A site made of an exposed helix beside a set of beta strands asks a binder for several kinds of chemistry at once. The helix mixes nonpolar side chains with lysines and glutamates, while the strands offer aromatic rings and polar backbone groups that are costly to bury without a partner. The target here is a YCII-related domain-containing protein from Exophiala, possibly a single domain of it, and the binder is a 79-residue minibinder. All structures and binding outcomes below are computed, and none was measured in the lab.

Target sequence: MPRYIYLLHANDESESDITPTHEKTEILTKMLEYNKALSEAGLFFFADGFRSSNEGARVIFSDSKTTNVQNGPFDREGLIRGFWVVRAKDLDEAVAWAKKVPVEDTVIEVRRLGEIEDFQDAMTEDLKRQFEGVGAKAAENAKAA

Starting binder: SMTDKEYFKKFKKLLLESFEIALKQNPDDEEIRAAYEEAKEVIARSDANDDDDDDEEIARVLFRLLRPLRRAFGFPIYF

Here is the predicted structure of the unmutated complex.
Amino acid sequence: MPRYIYLLHANDESESDITPTHEKTEILTKMLEYNKALSEAGLFFFADGFRSSNEGARVIFSDSKTTNVQNGPFDREGLIRGFWVVRAKDLDEAVAWAKKVPVEDTVIEVRRLGEIEDFQDAMTEDLKRQFEGVGAKAAENAKAA
Amino acid sequence: SMTDKEYFKKFKKLLLESFEIALKQNPDDEEIRAAYEEAKEVIARSDANDDDDDDEEIARVLFRLLRPLRRAFGFPIYF
């Protein structure tokens, strides 16, 4: 079954430093209810949220082989604050579930994740083994966390 | 729309149900089980006490108990 990512865009609330406890409870309740529904449908893969962009950085690679580091905060346009990874049979089903996300005044960008099978014509057996080894190590690291 | 008190009551219920789902999927996860047992104890104390002044402190405790639940349910919002 294909995998899709929901990219939750930042809004005015997400970049605010002041969130009363009652607003946090409301937000967490709505998110917990949504994630529970995804999980009960067998569609939940994982999700997480980002800290404010002022704790972030952009590493910029140029054509001259130089790198630059641009510290946050970043401009609001296109800024991502969190994500879900879900399973869905197609984009229409993925979008139908994305419409149920309990958010306001923002954007959910829905994109299909690539799969290793997308590169079958470029893959050697050695590369396939290397990618399988990375996946196994990442799964081990996630369990240790 | 729901009041803050109604949301807090709903949050407590959904939190326990989510722990139960996570434990069915991960029955030997000691961190999730310990957080579930603490959440039950904190919620039982909250339900036995009608003092609204404690709700904010109890919510902060329950928010911290979400950390082990993250392995089964991630939250795409951070505070």

The starting binder meets the target through its first helix, third helix and C-terminal loop. Each variant is made from the baseline, the best design so far, and compared with it.

## Variant 1: K10N and R60H

Changing the binder by K10N and R60H is predicted to destabilize the complex. K10 rests against target T29 and forms a salt bridge with target E33, while R60 only grazes target T21. The variant cannot be placed reliably, so its contacts are unknown. Losing the salt bridge is a plausible cause, though the changes are not separated.

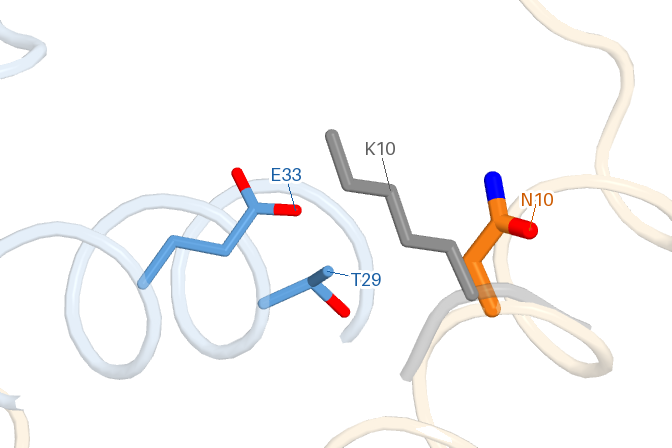
Binder K10N beside target T29 and E33, with the old side chain gray, the new one orange and target residues blue. Here and below, any dashes link polar atoms that lie close in one sampled model; the description keeps to bonds found in a majority of the models.

## Variant 2: F11Q and Q25A

The binder changes F11Q and Q25A bring a predicted loss. F11 lies across target T25, L28 and T29, whereas Q25 hardly reaches target S39. No dependable model of the new complex emerges, but a polar amide is probably a poor replacement for a ring covering leucine and threonine methyl groups.

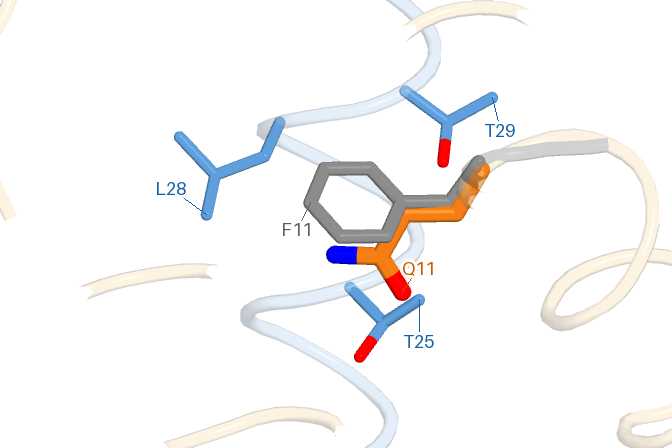
Binder F11Q near target T25, L28 and T29, with the variant superimposed on the earlier design's pose.

## Variant 3: D4L and L66M

With D4L and L66M, the binder is predicted to bind about as well as before. L4 meets target H22 as the aspartate does, and M66 keeps the leucine's contact with target L28. Both positions appear to tolerate these replacements, but neither change is kept.

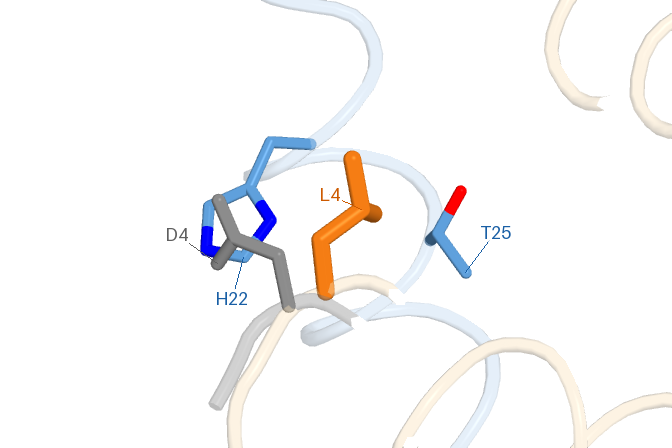
Binder D4L with target H22 and T25.

## Variant 4: F63Y

F63Y in the binder leaves predicted affinity essentially unchanged. F63 contacts target T21, K24, T25 and L28. Tyrosine keeps the L28 contact and hydrogen bonds to the side chain and backbone of T25. Elsewhere, binder I21 gains target E40, while binder I77 and Y78 lose target I27 and F50, respectively. The new hydrogen bonds may only repay the lost packing and the cost of taking a hydroxyl out of water. F63 stays.

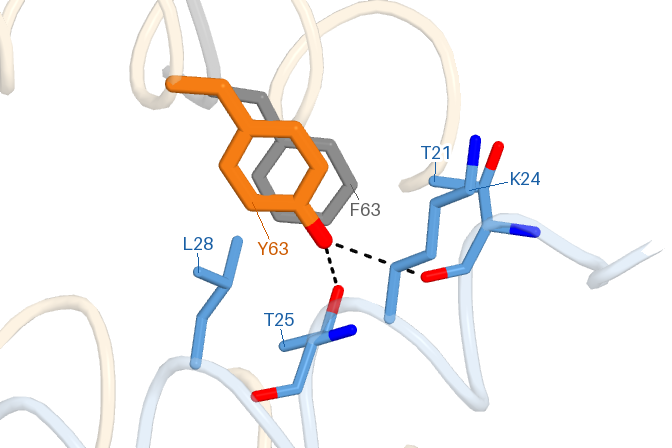
Binder F63Y among target T21, K24, T25 and L28.

## Variant 5: F73L and I77L

The calculation is indifferent to the binder pair F73L and I77L. Position 73 touches the target lightly with either residue. I77 sits against target I27, M31 and R81, but L77 merely brushes D48, and binder P76 loses target G82, F83 and W84. New contacts along the first helix, including a hydrogen bond from binder Q25 to target S39, may compensate. A level outcome can thus hide a rearranged interface. Neither change is adopted.

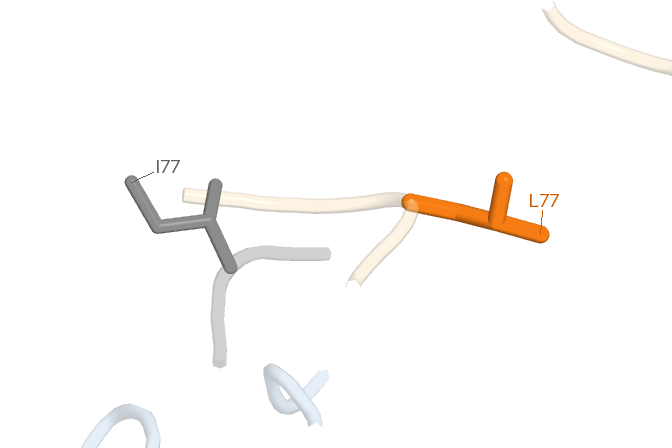
Binder I77L, with the old binder superimposed on the new pose.

## Variant 6: F11W

On its own, the binder change F11W is expected to reduce affinity. Phenylalanine fits against target T25, L28 and T29, whereas the tryptophan variant has no trustworthy placement. Being aromatic is evidently not enough here, and the larger indole may not fit between the binder and target helices.

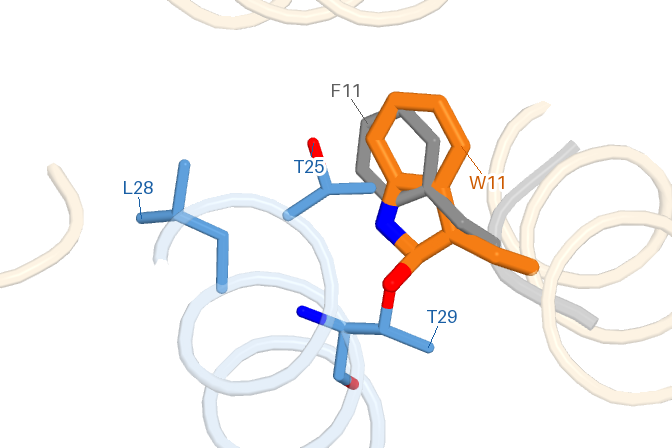
Binder F11W beside target T25, L28 and T29.

## Variant 7: F11Q and R71F

Combining F11Q with R71F in the binder is disfavored by the calculation. R71 has no persistent target contact, while F11Q again removes the ring covering target T25, L28 and T29. The new complex is too uncertain to inspect. The change shared with variant 2 is the likelier cause, and the starting design remains the baseline.

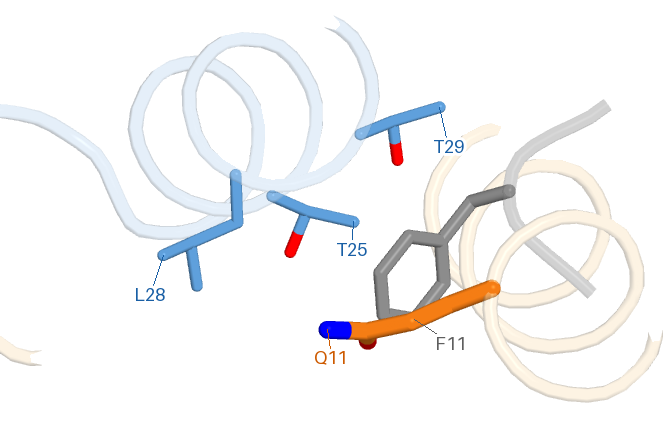
Binder F11Q with target T25, L28 and T29.

## Variant 8: E17W and F75Q

A binder carrying E17W and F75Q is predicted to bind worse. E17 forms a salt bridge with target K36. F75 leans on target L32, and its backbone hydrogen bonds to that of target G49. The variant's binding geometry is unresolved. It gives up a charge in one place and a nonpolar ring in another, and either could account for the loss.

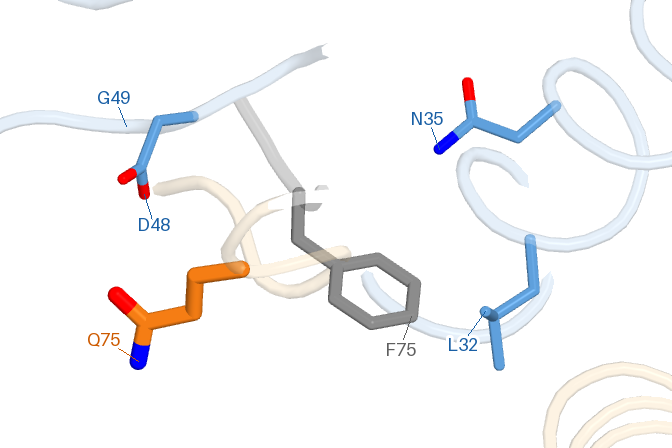
Binder F75Q near target L32, N35, D48 and G49.

## Variant 9: Q25R

The single binder change Q25R is predicted to stabilize the complex. Glutamine skims target S39, and the longer arginine also reaches F44 and F45, still lightly. Binder F73 now settles against target N35 and F44, although binder F11 loses target T29. The benefit may come partly from this closer fit nearby, since the arginine's own contacts are slight. Q25R enters the baseline.

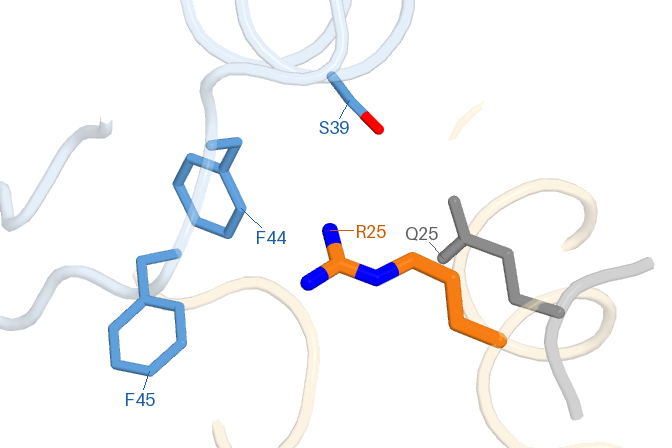
Binder Q25R beside target S39, F44 and F45.

## Variant 10: Y7W and F75W

Introducing Y7W and F75W into the binder gives a predicted loss. W7 keeps the tyrosine's contacts with target E26 and T29 and adds K30. W75 loses target L32, and its backbone hydrogen bond moves from target G49 to A47. Despite some added contacts along the first helix, binder F11 and L66 both lose target L28. One reading is that the bulkier residue at 75 displaces the loop, though W7 may contribute. Both changes are dropped.

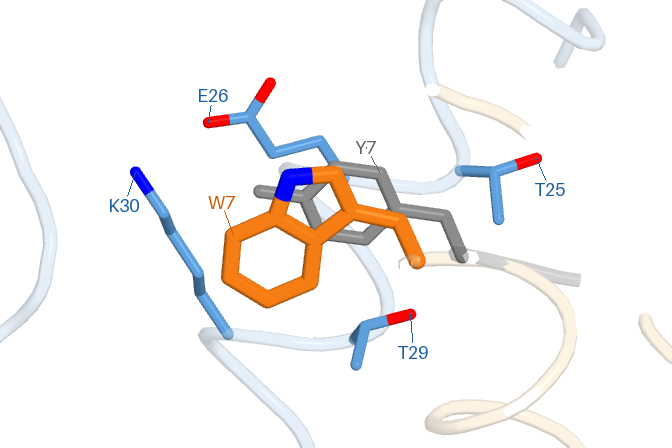
Binder Y7W with target T25, E26, T29 and K30.

## Variant 11: F11L and E56H

The binder changes F11L and E56H are strongly disfavored by the calculation. In the baseline, F11 contacts target T25, L28 and L32, and E56 lies against target T21. No reliable arrangement is found for the variant. Leucine is nonpolar but may lack the ring's reach and flat face, although E56H could share the blame.

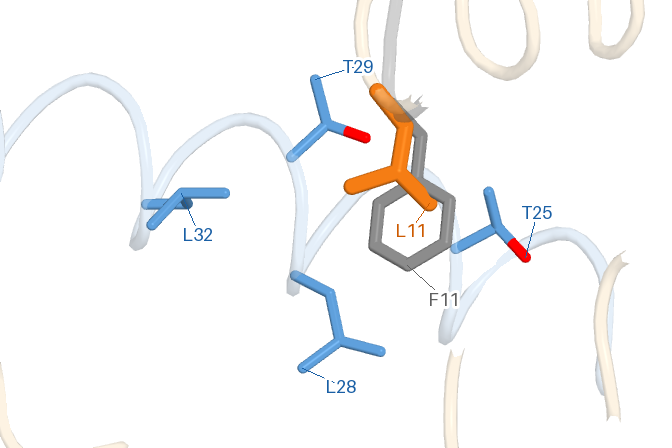
Binder F11L among target T25, L28, T29 and L32.

## Variant 12: D4P and R60D

Together, D4P and R60D in the binder yield a large predicted gain. Their own contacts do not explain it: position 4 still meets target H22, and position 60 still grazes target T21. Farther away, binder R25 closes on target F44, and binder F75 gains target L28 and M31. Proline may suit the start of the first helix, and the charge reversal may improve electrostatics, but neither idea is tested alone. Both changes join the baseline.

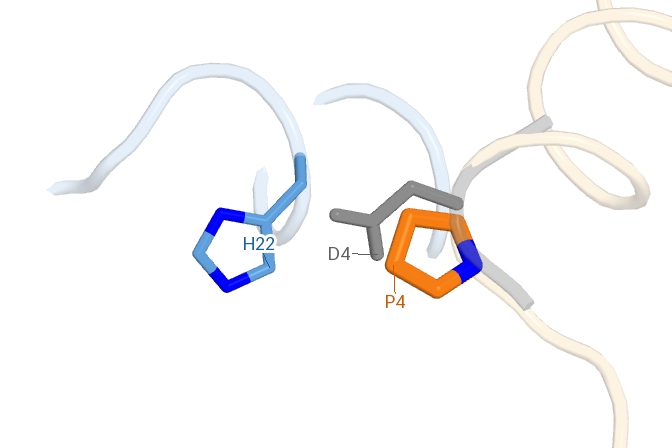
Binder D4P next to target H22.

## Variant 13: A59K and F75S

A59K with F75S is expected to reduce the binder's affinity sharply. K59 makes firmer contact with target T21 than alanine does. However, F75 covers target L28, M31 and L32 and pairs with the G49 backbone, whereas S75 holds no lasting contact. Binder R25 also loses its packing against target F44. A small polar residue probably cannot secure the loop on this nonpolar patch.

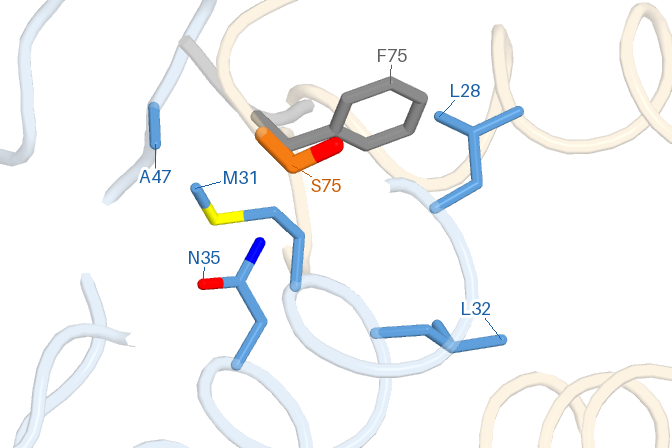
Binder F75S near target L28, M31, L32, N35 and A47.

## Variant 14: F11Q and P76F

With F11Q and P76F, the binder is predicted to bind far worse. Baseline F11 covers target T25, L28 and L32, and P76 nestles against target L8, G82, F83 and W84. The variant's placement is too doubtful to give contacts. Phenylalanine may crowd the proline's niche, but F11Q also appears in earlier losses, so the cost of P76F is unknown.

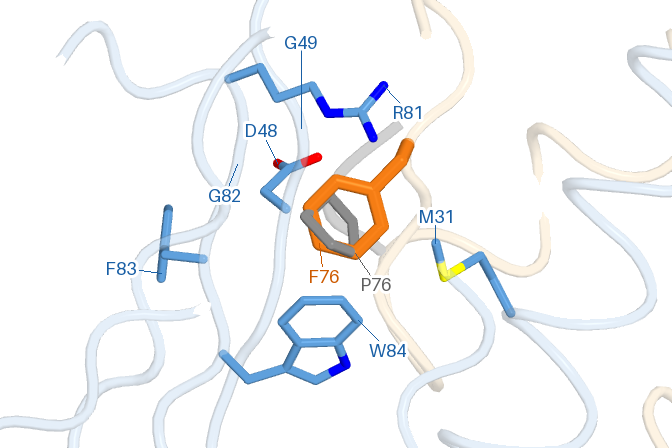
Binder P76F with target M31, D48, G49 and R81 through W84.

## Variant 15: L14I and F75I

The calculation favors the binder changes L14I and F75I. I14 retains the leucine's contacts with target T29, L32 and E33 and adds K36. I75 preserves the contacts with target L28, M31 and L32 and the backbone bond to G49, so a ring seems unnecessary there. Binder F63, F73 and P76 gain target T25, L32 and A47, respectively, while binder F11 loses target L32 and P76 loses target L8. The gain may reflect this general repacking, and both changes are carried forward.

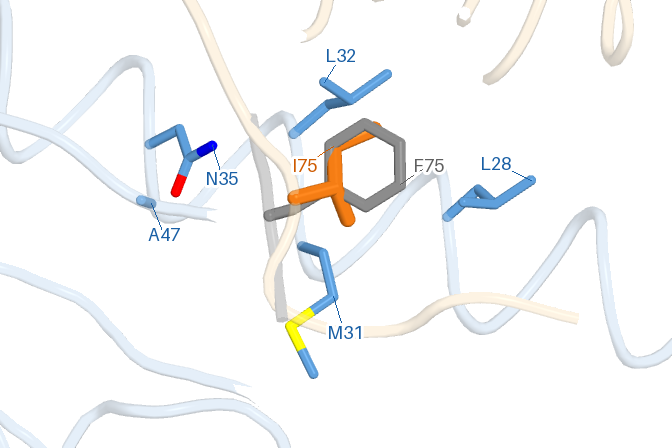
Binder F75I beside target L28, M31, L32, N35 and A47.

## Variant 16: P76I and Y78L

In the binder's loop, P76I and Y78L are predicted to destabilize the complex severely. I76 keeps target A47 and W84 but trades G82 and F83 for D48 and G49. Y78 lies along target G49, F50 and R51 and hydrogen bonds to R51, whereas L78 contacts target R81 instead. Binder I75 also loses target L28 and M31. The loop appears to shift out of its seat, which a new hydrogen bond from binder R70 to the target G49 backbone does not offset.

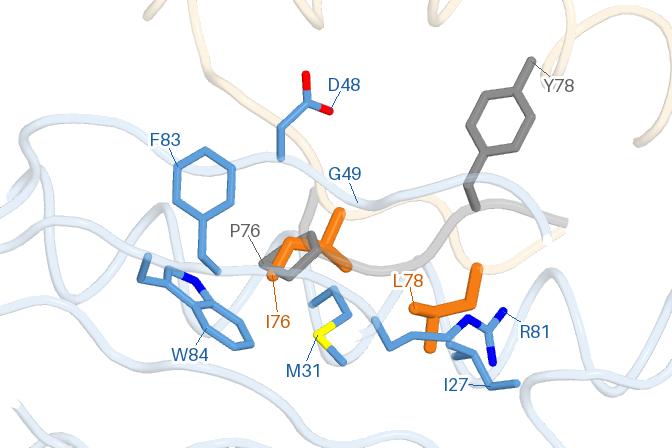
Binder P76I and Y78L with target I27, M31, D48, G49, R81, F83 and W84.

## Variant 17: R25S and F63A

The binder pair R25S and F63A produces a large predicted loss. In the current baseline, R25 rests on target F44 and hydrogen bonds to the backbone of F44 and F45, while serine makes no consistent contact. F63 spans target T21, K24, T25 and L28, but alanine only just reaches L28. Both truncations remove interactions, so both probably contribute, and neither is kept.

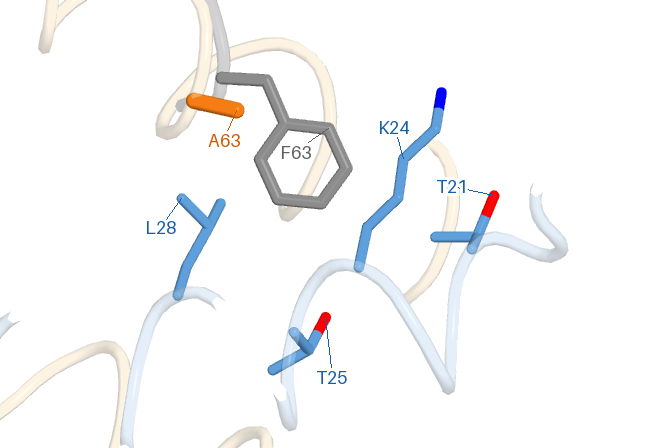
Binder F63A among target T21, K24, T25 and L28.

## What this target wants from a binder

The best design is variant 15, which carries D4P, L14I, Q25R, R60D and F75I. Its interface is modelled with confidence, and it is predicted to bind far better than the starting binder.

Final binder: SMTPKEYFKKFKKILLESFEIALKRNPDDEEIRAAYEEAKEVIARSDANDDDDDDEEIADVLFRLLRPLRRAFGIPIYF

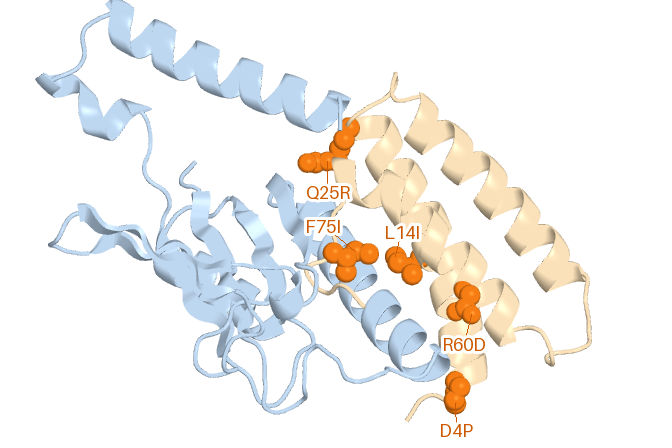
The final complex, with the target pale blue, the binder pale orange and the side chains that differ from the start as orange spheres.

The predictions favor nonpolar cover for the target helix around T25, L28, M31 and L32, supplied by binder F11, I14, F63, L66 and I75. Phenylalanine is preferred at 11, where every variant with glutamine, leucine or tryptophan fares worse, though only tryptophan is tested alone. Position 63 accepts phenylalanine or tyrosine, 66 leucine or methionine, and 75 phenylalanine or isoleucine.

Along the target strands, the favored loop pairs the backbone of binder residue 75 with target G49, seats P76 against target G82 through W84, and lays Y78 beside target R51. Around this core, the calculation favors arginine at binder position 25, within reach of the target F44 and F45 backbone. The best model also retains salt bridges from binder K10, E17 and R70 to target E33, K36 and D48, respectively. Binder P4 and D60 are favored as a pair, for reasons their contacts leave open.

Although most evidence comes from paired changes, the predictions argue against polar residues or tryptophan at binder positions 11 and 75, truncating R25 and F63, removing the charges at 10 and 17, and replacing P76 and Y78.